The target is the HTH-type transcriptional regulator BetI from Actinomycetes.

Target sequence: MTSSSTPPRRRDAARTRQLLLDAARRRFATIGYAETTVRHIADEAGVNVALISRYFVSKEGLFEAALTASFTELRAAAGDVDPARIPETIAEQIIGQSSNTGPSHALLLILRSSGEERADRIRLRFLHMFAEKLSEAASLQGGDPDTLRAQILLSTAIGATLLRATNLEPLASASAADLTGPLRDVLQALIKVT

Starting minibinder sequence: SLFFLYFMYRFFLDFFEADDDGDDEDSARLVVARLENVKYAFVDEDDEDAVEFAEELIDRAEELVEDGATPAEVYRFAREFVDERRRRQ

Modelled complex:
């Protein structure tokens, strides 16, 4: 007897878990963490609220799941960035995280203050991780003084993404190739040797 | 690929354990939920080897929690499980 096929119950559970996670990402990103209850999420997903405790333990656990899932969408910070291609990677992220309907839910989720200390601590740890990975990839020498330079570079990427999402031209129509040169100039200024 | 999945598991285990100071059952269950989060974020259902690895890791971690393991014990198990499988590759 082989067990190579996924049982129907596991496929149903995976789909149900995903429905909850998608609803959570939307609500946390657009409504906010503090204003969202687990019942709001379950109702939007069309799923029993008790399953949130089973799959995610708590509202905080569900928020962590949402941030982890968003990590793949924010891959430039995930640590597989080629140092020689930092401007290109940032350009691709700016385009991928902005659409004609606004910034991605992944970006909104990591940027919005939750109003709760524990949830904000988790969110800020993800932001610190993004800045650290960017610093390592860009060879911004990281001791404490250069952490701020990495955060400024991150701010440039985020700001361009948000402004592009508001349809500011020519940024909104720019291709990745169009963005790469200006982004390289910013990176070069931040790495400046005195 | 399995090498990327091993790296992601080790990264997230270290990331979460650094700030985790709970030692009750809910805290241990949260470690298992974090292992699930990594699977669902990074494992393609069509990648049978990755699915098998992640499901075995999670099933074993769930058994530990049912047996009363602390969060630290679940983290230690998960790291060793990943490291052992990486060495076999």
């Amino acid at each position: 007897m082989t067990s190579s096929s996924t049982p129907p119950r596991r496929r149903d559970a995976a789909r149900t878990r995903q429905l909850l996670l998608d609803a959570a990402r939307r609500r946390f990103a657009t409504i906010g963490y503090a204003e969202t209850t687990v019942r709001h999420i379950a109702d939007e997903a069309g799923v029993n609220v008790a399953l949130i405790s089973r799959y995610f333990v708590s509202k905080e656990g569900l928020f962590e799941a949402a941030l982890t899932a968003s990590f793949t969408e924010l891959r430039a910070a995930a640590g597989d960035v080629d140092p020689a291609r930092i401007p290109e990677t940032i350009a691709e992220q700016i385009i991928g995280q902005s659409s004609n309907t606004g910034p991605s839910h992944a970006l909104l989720l990591i940027l919005r203050s939750s109003g709760e200390e524990r949830a904000d601590r988790i969110r800020l740890r993800f932001l610190h991780m993004f800045a650290e990975k960017l610093s390592e990839a860009a060879s911004l020498q990281g001791g404490d003084p250069d952490t701020l330079r990495a955060q400024i570079l991150l701010s440039t990427a985020i700001g361009a993404t948000l402004l592009r999402a508001t349809n500011l031209e020519p940024l909104a129509s720019a291709s990745a190739a169009d963005l790469t040169g200006p982004l390289r100039d910013v990176l070069q200024a931040l790495i400046k040797v005195t | 690929s399995l090498f990327f999945l091993y790296f992601m598991y080790r990264f997230f285990l270290d990331f979460f354990e650094a700030d985790d100071d709970g030692d009750d059952e809910d805290s241990a269950r949260l470690v298992v939920a974090r292992l699930e989060n990594v699977k669902y974020a990074f494992v393609d259902e069509d990648d049978e080897d990755a699915v098998e690895f992640a499901e075995e890791l999670i099933d074993r971690a769930e058994e530990l929690v049912e047996d009363g393991a602390t969060p630290a014990e679940v983290y230690r198990f998960a790291r060793e499980f990943v490291d052992e499988r990486r060495r076999r590759q």

All structures and binding outcomes here are computer predictions, not measurements.

Q: With the starting design as the template, what verdict describes the predicted binding consequence of F16H/V38N?

A: Decline, and a large one. In the template, binder F16 on helix 1 rests against target E64, and binder V38 on helix 2 grazes target T68. The mutant cannot be placed reliably on the target. Making both hydrophobic side chains more polar may unsettle the binding face, but their effects cannot be separated.

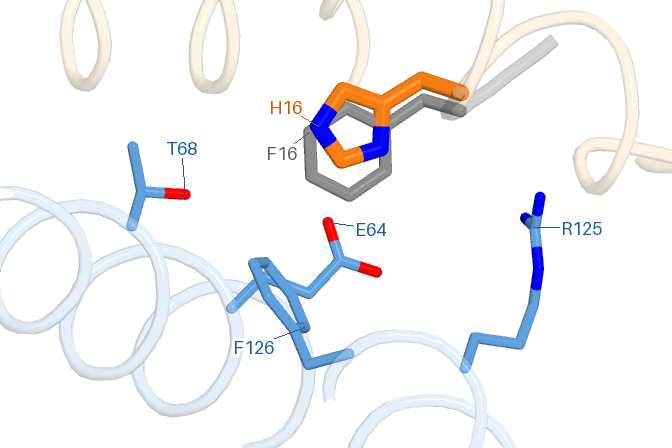
F16H laid onto the template's pose, with the old side chain gray, the new one orange, and target E64, T68, R125 and F126 blue. Only one of the repeated predictions is pictured each time, with dashes for its possible hydrogen bonds; the text follows the consensus of the predictions, so the two can differ.

Q: Is the binder predicted to bind worse after R29D/Y40F than the template does?

A: Yes, far worse. On helix 2, binder R29 lies against target V57, which the shorter aspartate hardly reaches. Binder F40 keeps the tyrosine's contacts with target A14 and R17, and binder D26 gains a salt bridge to target R118. Lost reach, reversed charge or the missing hydroxyl could each contribute.

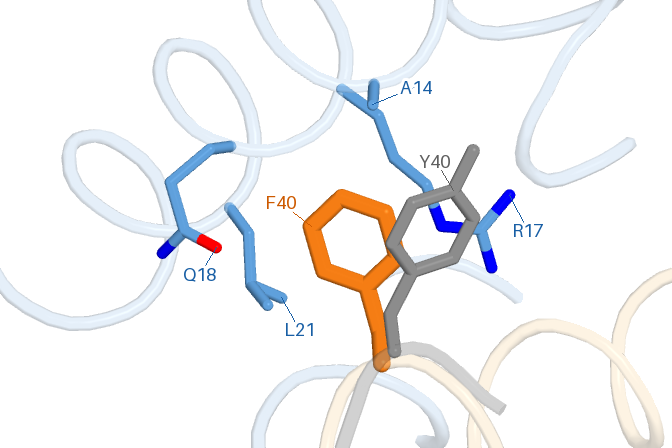
Y40F beside target A14, R17, Q18 and L21.

Q: Is the predicted effect of R29L/A41F/D59E on affinity enhancing, neutral or detrimental?

A: Strongly detrimental. Binder L29 still meets target V57, and binder F41 on helix 2 spreads from target T68 to A69 and T72. However, binder F42 leaves target F71, and binder position 59 on helix 3 loses its salt bridge to target R10. New contacts from binder D21 and Y40 apparently do not compensate.

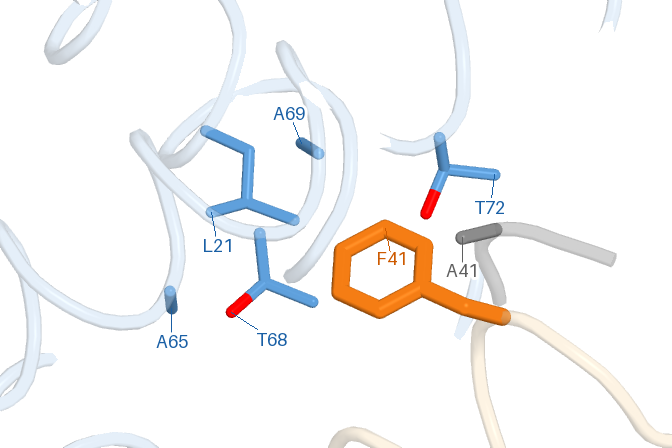
A41F among target L21, A65, T68, A69 and T72.

Q: What does V38H/F42V do to the binder's predicted affinity?

A: Lowers it sharply. On helix 2, binder F42 sits against target F71, whereas the smaller valine only brushes target T72. Binder H38 finds no lasting partner, and binder A41 slides from target T68 to T72. Lost aromatic packing is a plausible cause, though the histidine may share the blame.

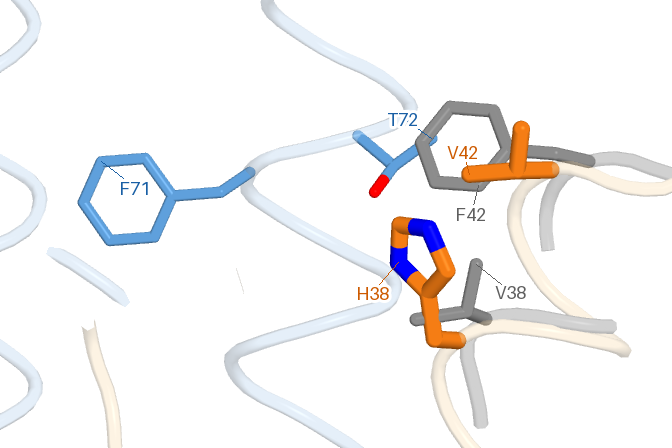
V38H/F42V near target F71 and T72.

Q: Would you kindly say whether F12Y/E36H/A41V is predicted to improve on the template?

A: No, it is a long step backward. Binder F12 on helix 1 nestles among target T68, F71 and F126, but tyrosine retains only F126, perhaps because a hydroxyl suits this largely nonpolar patch poorly. Binder H36 leans on target R17, and binder V41 moves to target T72. Binder N37 also loses its hydrogen bond to target R17, and binder F42 its contact with target F71.

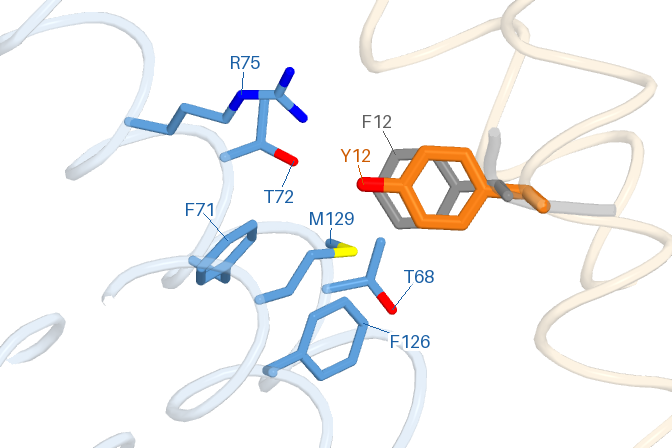
F12Y among target T68, F71, F126 and M129.

Q: What is the predicted binding consequence of D19L?

A: Decline. Binder D19, in the loop after helix 1, forms a salt bridge with target R121 and touches target R125. Leucine keeps the R125 contact but cannot pair with a charge, and binder F16 leaves target E64. In this setting, nothing appears to repay those losses.

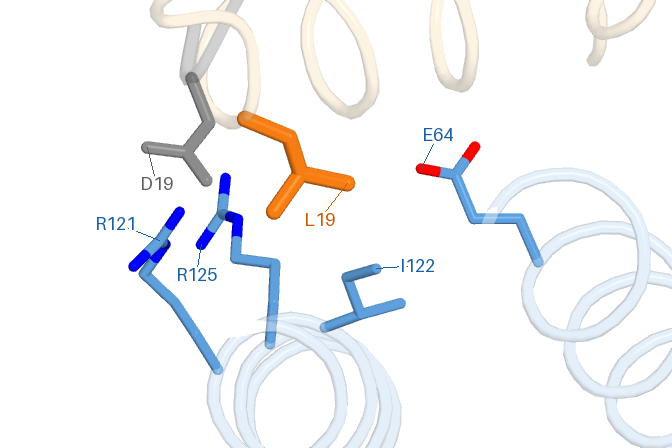
D19L near target E64, R121, I122 and R125.

Q: Is the V38I/A41K/E55Q mutant expected to bind worse than the template?

A: Yes, much worse. In the template, binder V38 and A41 lie by target T68, while binder E55 on helix 3 pairs with target R10. The mutant has no dependable modelled position, so no new contacts explain the result. A long, charged lysine may fit badly where alanine sits.

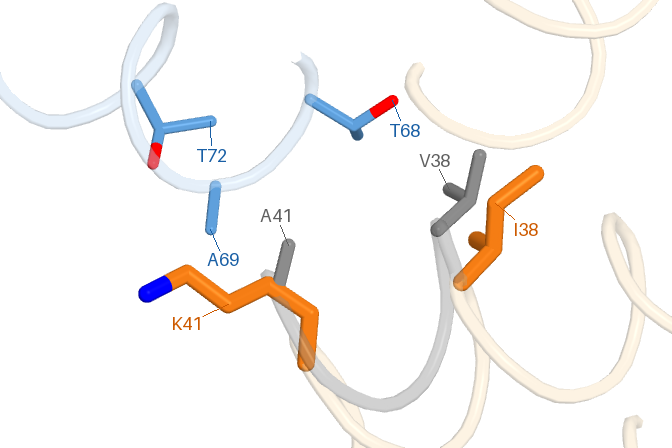
V38I/A41K beside target T68, A69 and T72.

Q: How would you classify the computed effect of R34Y on affinity: enhancing, neutral or detrimental?

A: Detrimental, by a wide margin. Binder R34 on helix 2 forms a salt bridge with target E64, and with tyrosine there, no convincing complex emerges. The charge is gone, but the trouble may lie as much in accommodating a large, rigid ring.

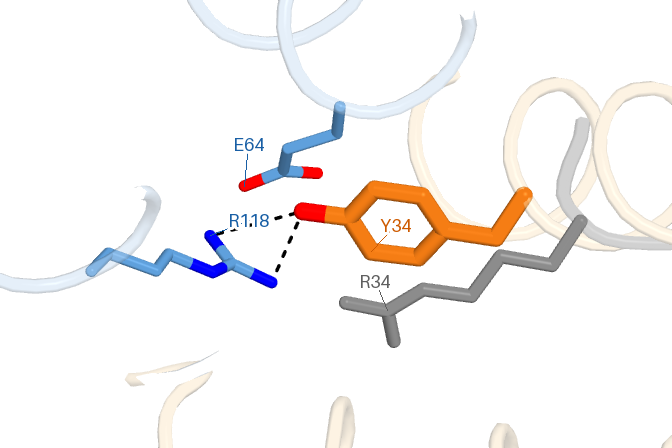
R34Y near target E64 and R118.

Q: What does E55Y do to the modelled affinity for the target?

A: Raises it. Binder position 55 on helix 3 trades its salt bridge with target R10 for packing against that same arginine. An aromatic ring offers arginine a broad surface, which may be worth more here than a charge pair. This mutant becomes the template.

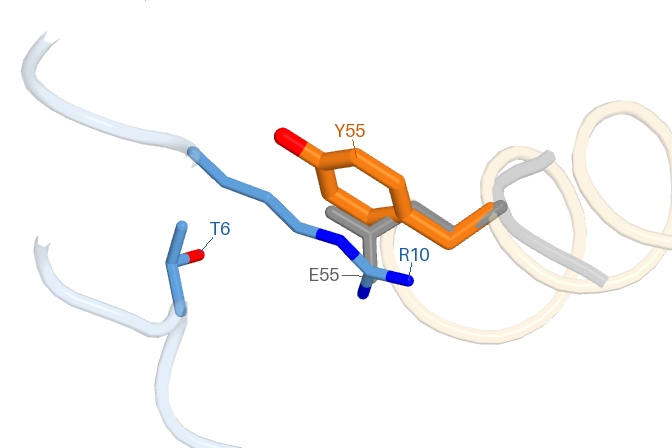
E55Y beside target T6 and R10.

Q: Could you tell me whether F11E is predicted to be an improvement on the template?

A: No, it is roughly equal, and the template stays. Binder F11 on helix 1 lies against target M129 and K133, while glutamate forms a salt bridge with K133. Binder F12 picks up target M129, binder F16 switches from target E64 to F126, and binder D59 loses target R10. Gains and losses seem to cancel.

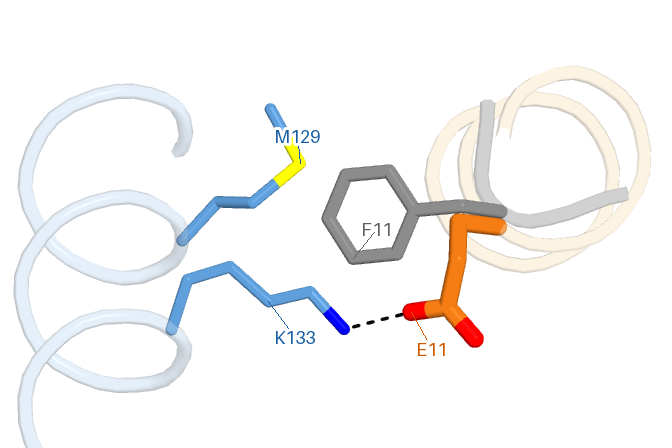
F11E beside target M129 and K133.

Q: What verdict sums up the predicted binding consequence of F11E/E36W/N37A?

A: Improvement. Binder E11 forms salt bridges with target R75 and K133. On helix 2, binder W36 covers target A14 and R17, where glutamate only skims R17. Binder A37 gives up the asparagine's hydrogen bond to target R17 but adds target A69 to A65 and T68. The binder shifts, taking its M8 from target F71 to T72, R75 and A76. Since F11E alone is neutral, the gain probably needs one or both helix 2 mutations. All three enter the template.

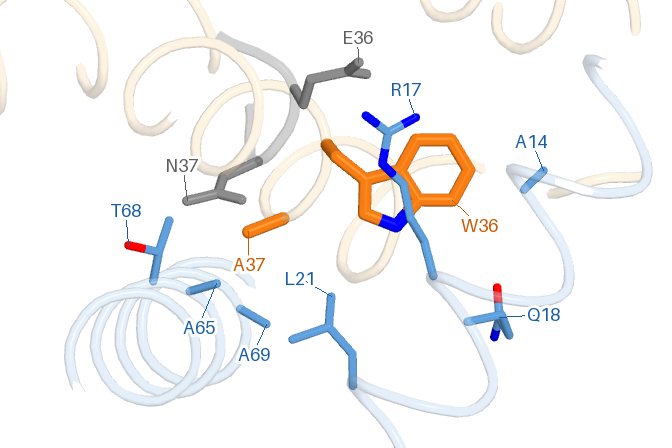
E36W/N37A among target A14, R17, A65, T68 and A69.

Q: Is predicted binding worse after E11W than it is for the template?

A: Yes, it is worse. Tryptophan reaches target F71 and M129 but gives up the salt bridges to target R75 and K133. Binder F4, M8 and F16 also lose contacts along helix 1. In this arrangement, charge pairing seems more useful at binder position 11 than hydrophobic bulk.

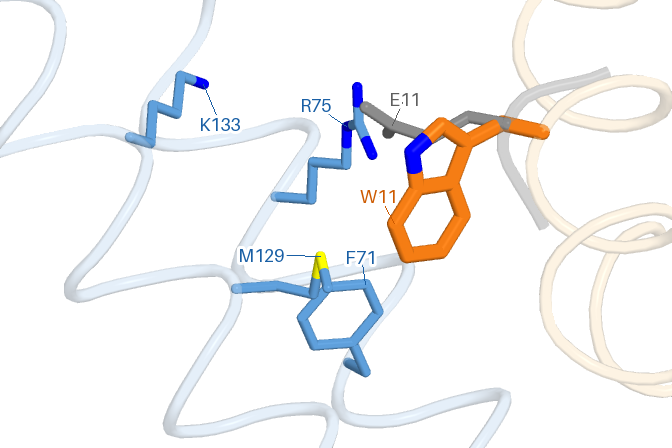
E11W among target F71, R75, M129 and K133.

Q: Is D20G predicted to be enhancing, neutral or detrimental for affinity?

A: Neutral. Binder loop residue D20 has no stable partner on the target, and glycine only grazes target R118. Binder D21 gains a salt bridge to that arginine and binder R29 meets target R54, with no evident benefit. The mutation is not kept.

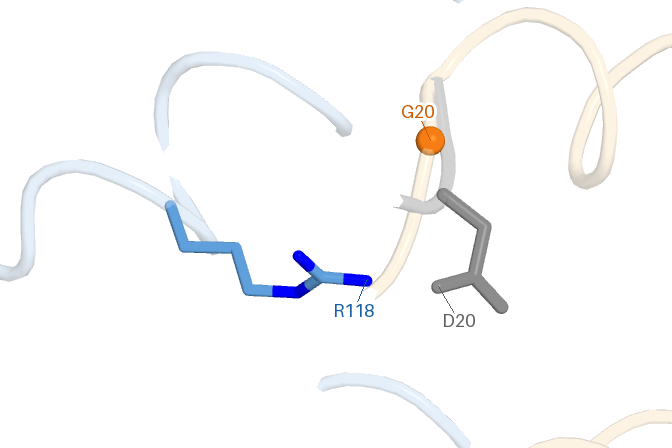
D20G near target R118.

Q: What does D19L/R34H do to the expected affinity?

A: Raises it. Binder L19 exchanges salt bridges with target R121 and R125 for packing against I122 and R125. Binder H34 loses the arginine's salt bridge to target E64 but still rests against it, hydrogen bonds to target T68, and avoids holding a positive charge near target R118. That arginine now pairs with binder D21, while binder F15 loses its backbone hydrogen bond to target R125. D19L alone hurts an earlier template, which suggests that R34H helps, though the changed background may also matter. Both mutations join the template.

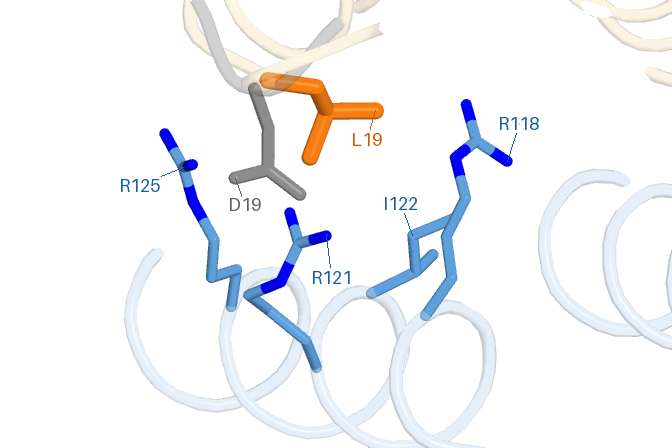
D19L among target R118, R121, I122 and R125.

Q: Would you let me know whether F12T/A37Y is predicted to improve on the template?

A: No, it is a major step backward, with no trustworthy bound structure. In the template, binder F12 contacts target T68, F71, T72 and F126, and binder A37 fits against target A65, T68 and A69. Threonine may underfill the first site, and tyrosine may overcrowd the second.

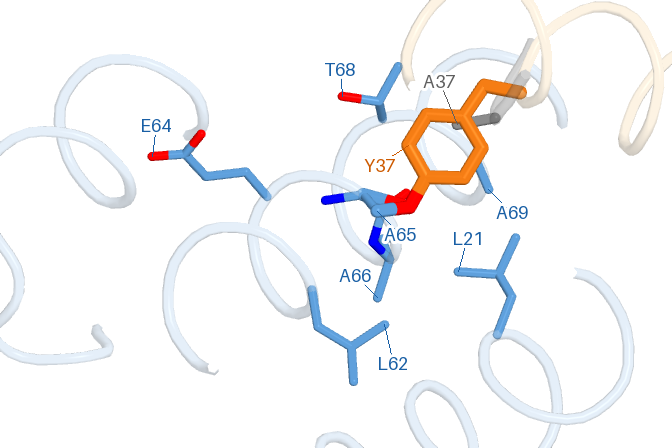
A37Y among target L21, A65, T68 and A69.

Q: Which verdict gives the modelled binding consequence of A41F?

A: Decline. Binder A41 sits against target A69 and T72. Phenylalanine keeps A69 but trades T72 for target R25 and E73, while binder F12 loses target T68. Despite added contacts from binder F4 and F15, the ring probably disturbs a close fit between helices.

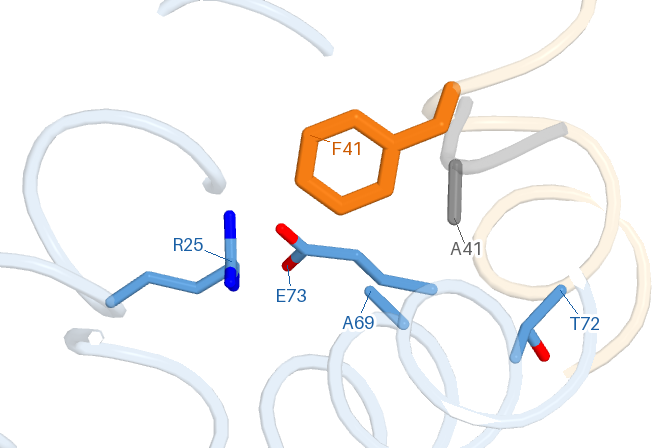
A41F beside target R25, A69, T72 and E73.

Q: Is the binder computed to bind worse after E11R/A18G than the template does?

A: Yes, it binds worse in the model. Binder R11 puts a positive charge beside target R75 and K133, likely turning attraction into repulsion. Binder G18 loses the alanine's backbone hydrogen bond to target R125, although binder F15 gains one, and glycine may loosen helix 1. Binder F12 also parts from target F71, T72 and F126.

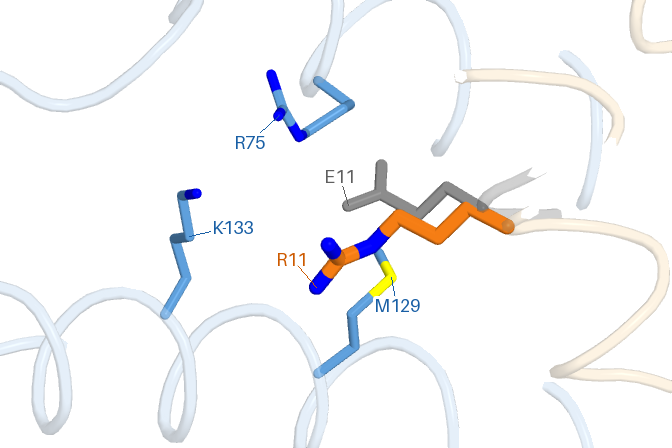
E11R near target R75, M129 and K133.

Q: Does E11Y/A37N count as enhancing, neutral or detrimental for predicted affinity?

A: Severely detrimental. Binder Y11 touches target M129 and K133 and hydrogen bonds to target E132, but the salt bridges vanish. Binder N37 keeps target A65 and T68 while losing A69. The binder shifts, pulling its M8 and F12 off target T72. Together, these mutations seem to undo the seating gained with F11E/E36W/N37A.

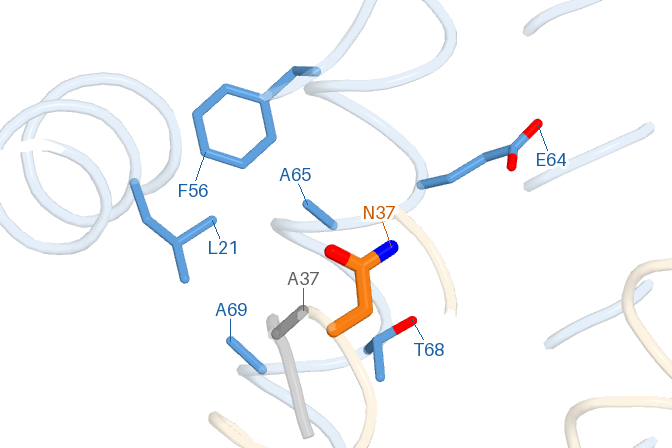
A37N among target F56, A65, T68 and A69.

Q: Which design comes out best overall?

A: The template carrying F11E/D19L/R34H/E36W/N37A/E55Y, which has a confidently modelled interface and is predicted to bind far better than the start.

Final sequence: SLFFLYFMYREFLDFFEALDDGDDEDSARLVVAHLWAVKYAFVDEDDEDAVEFAYELIDRAEELVEDGATPAEVYRFAREFVDERRRRQ

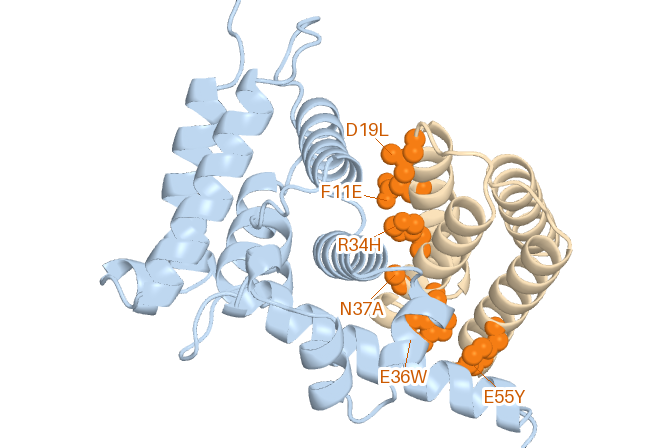
The final complex, with the target pale blue, the binder pale orange and the mutated side chains as orange spheres.

Q: What does this target want from a binder?

A: On binder helix 1, the predictions favor a hydrophobic face of M8, F12, F15 and F16 against the target surface around T68, F71, T72 and F126. Beside it, they favor an acidic binder residue 11 facing target R75 and K133. In the loop, binder L19 covers target I122, though it appears in an improved mutant only alongside binder H34, which hydrogen bonds to target T68.

On binder helix 2, they favor small side chains at 37 and 41 against target A65, T68, A69 and T72, flanked by aromatic binder W36 and Y40 near target Q18 and L21. On binder helix 3, they favor tyrosine at 55 against target R10, with binder D59 supplying a salt bridge.

The predictions argue against tryptophan at binder position 11, tyrosine at 34 and phenylalanine at 41. Less directly, since the evidence comes from combined mutations, they also discourage a positive charge at binder position 11, bulk at 37, and replacing binder F12, F16, R29, V38 or F42.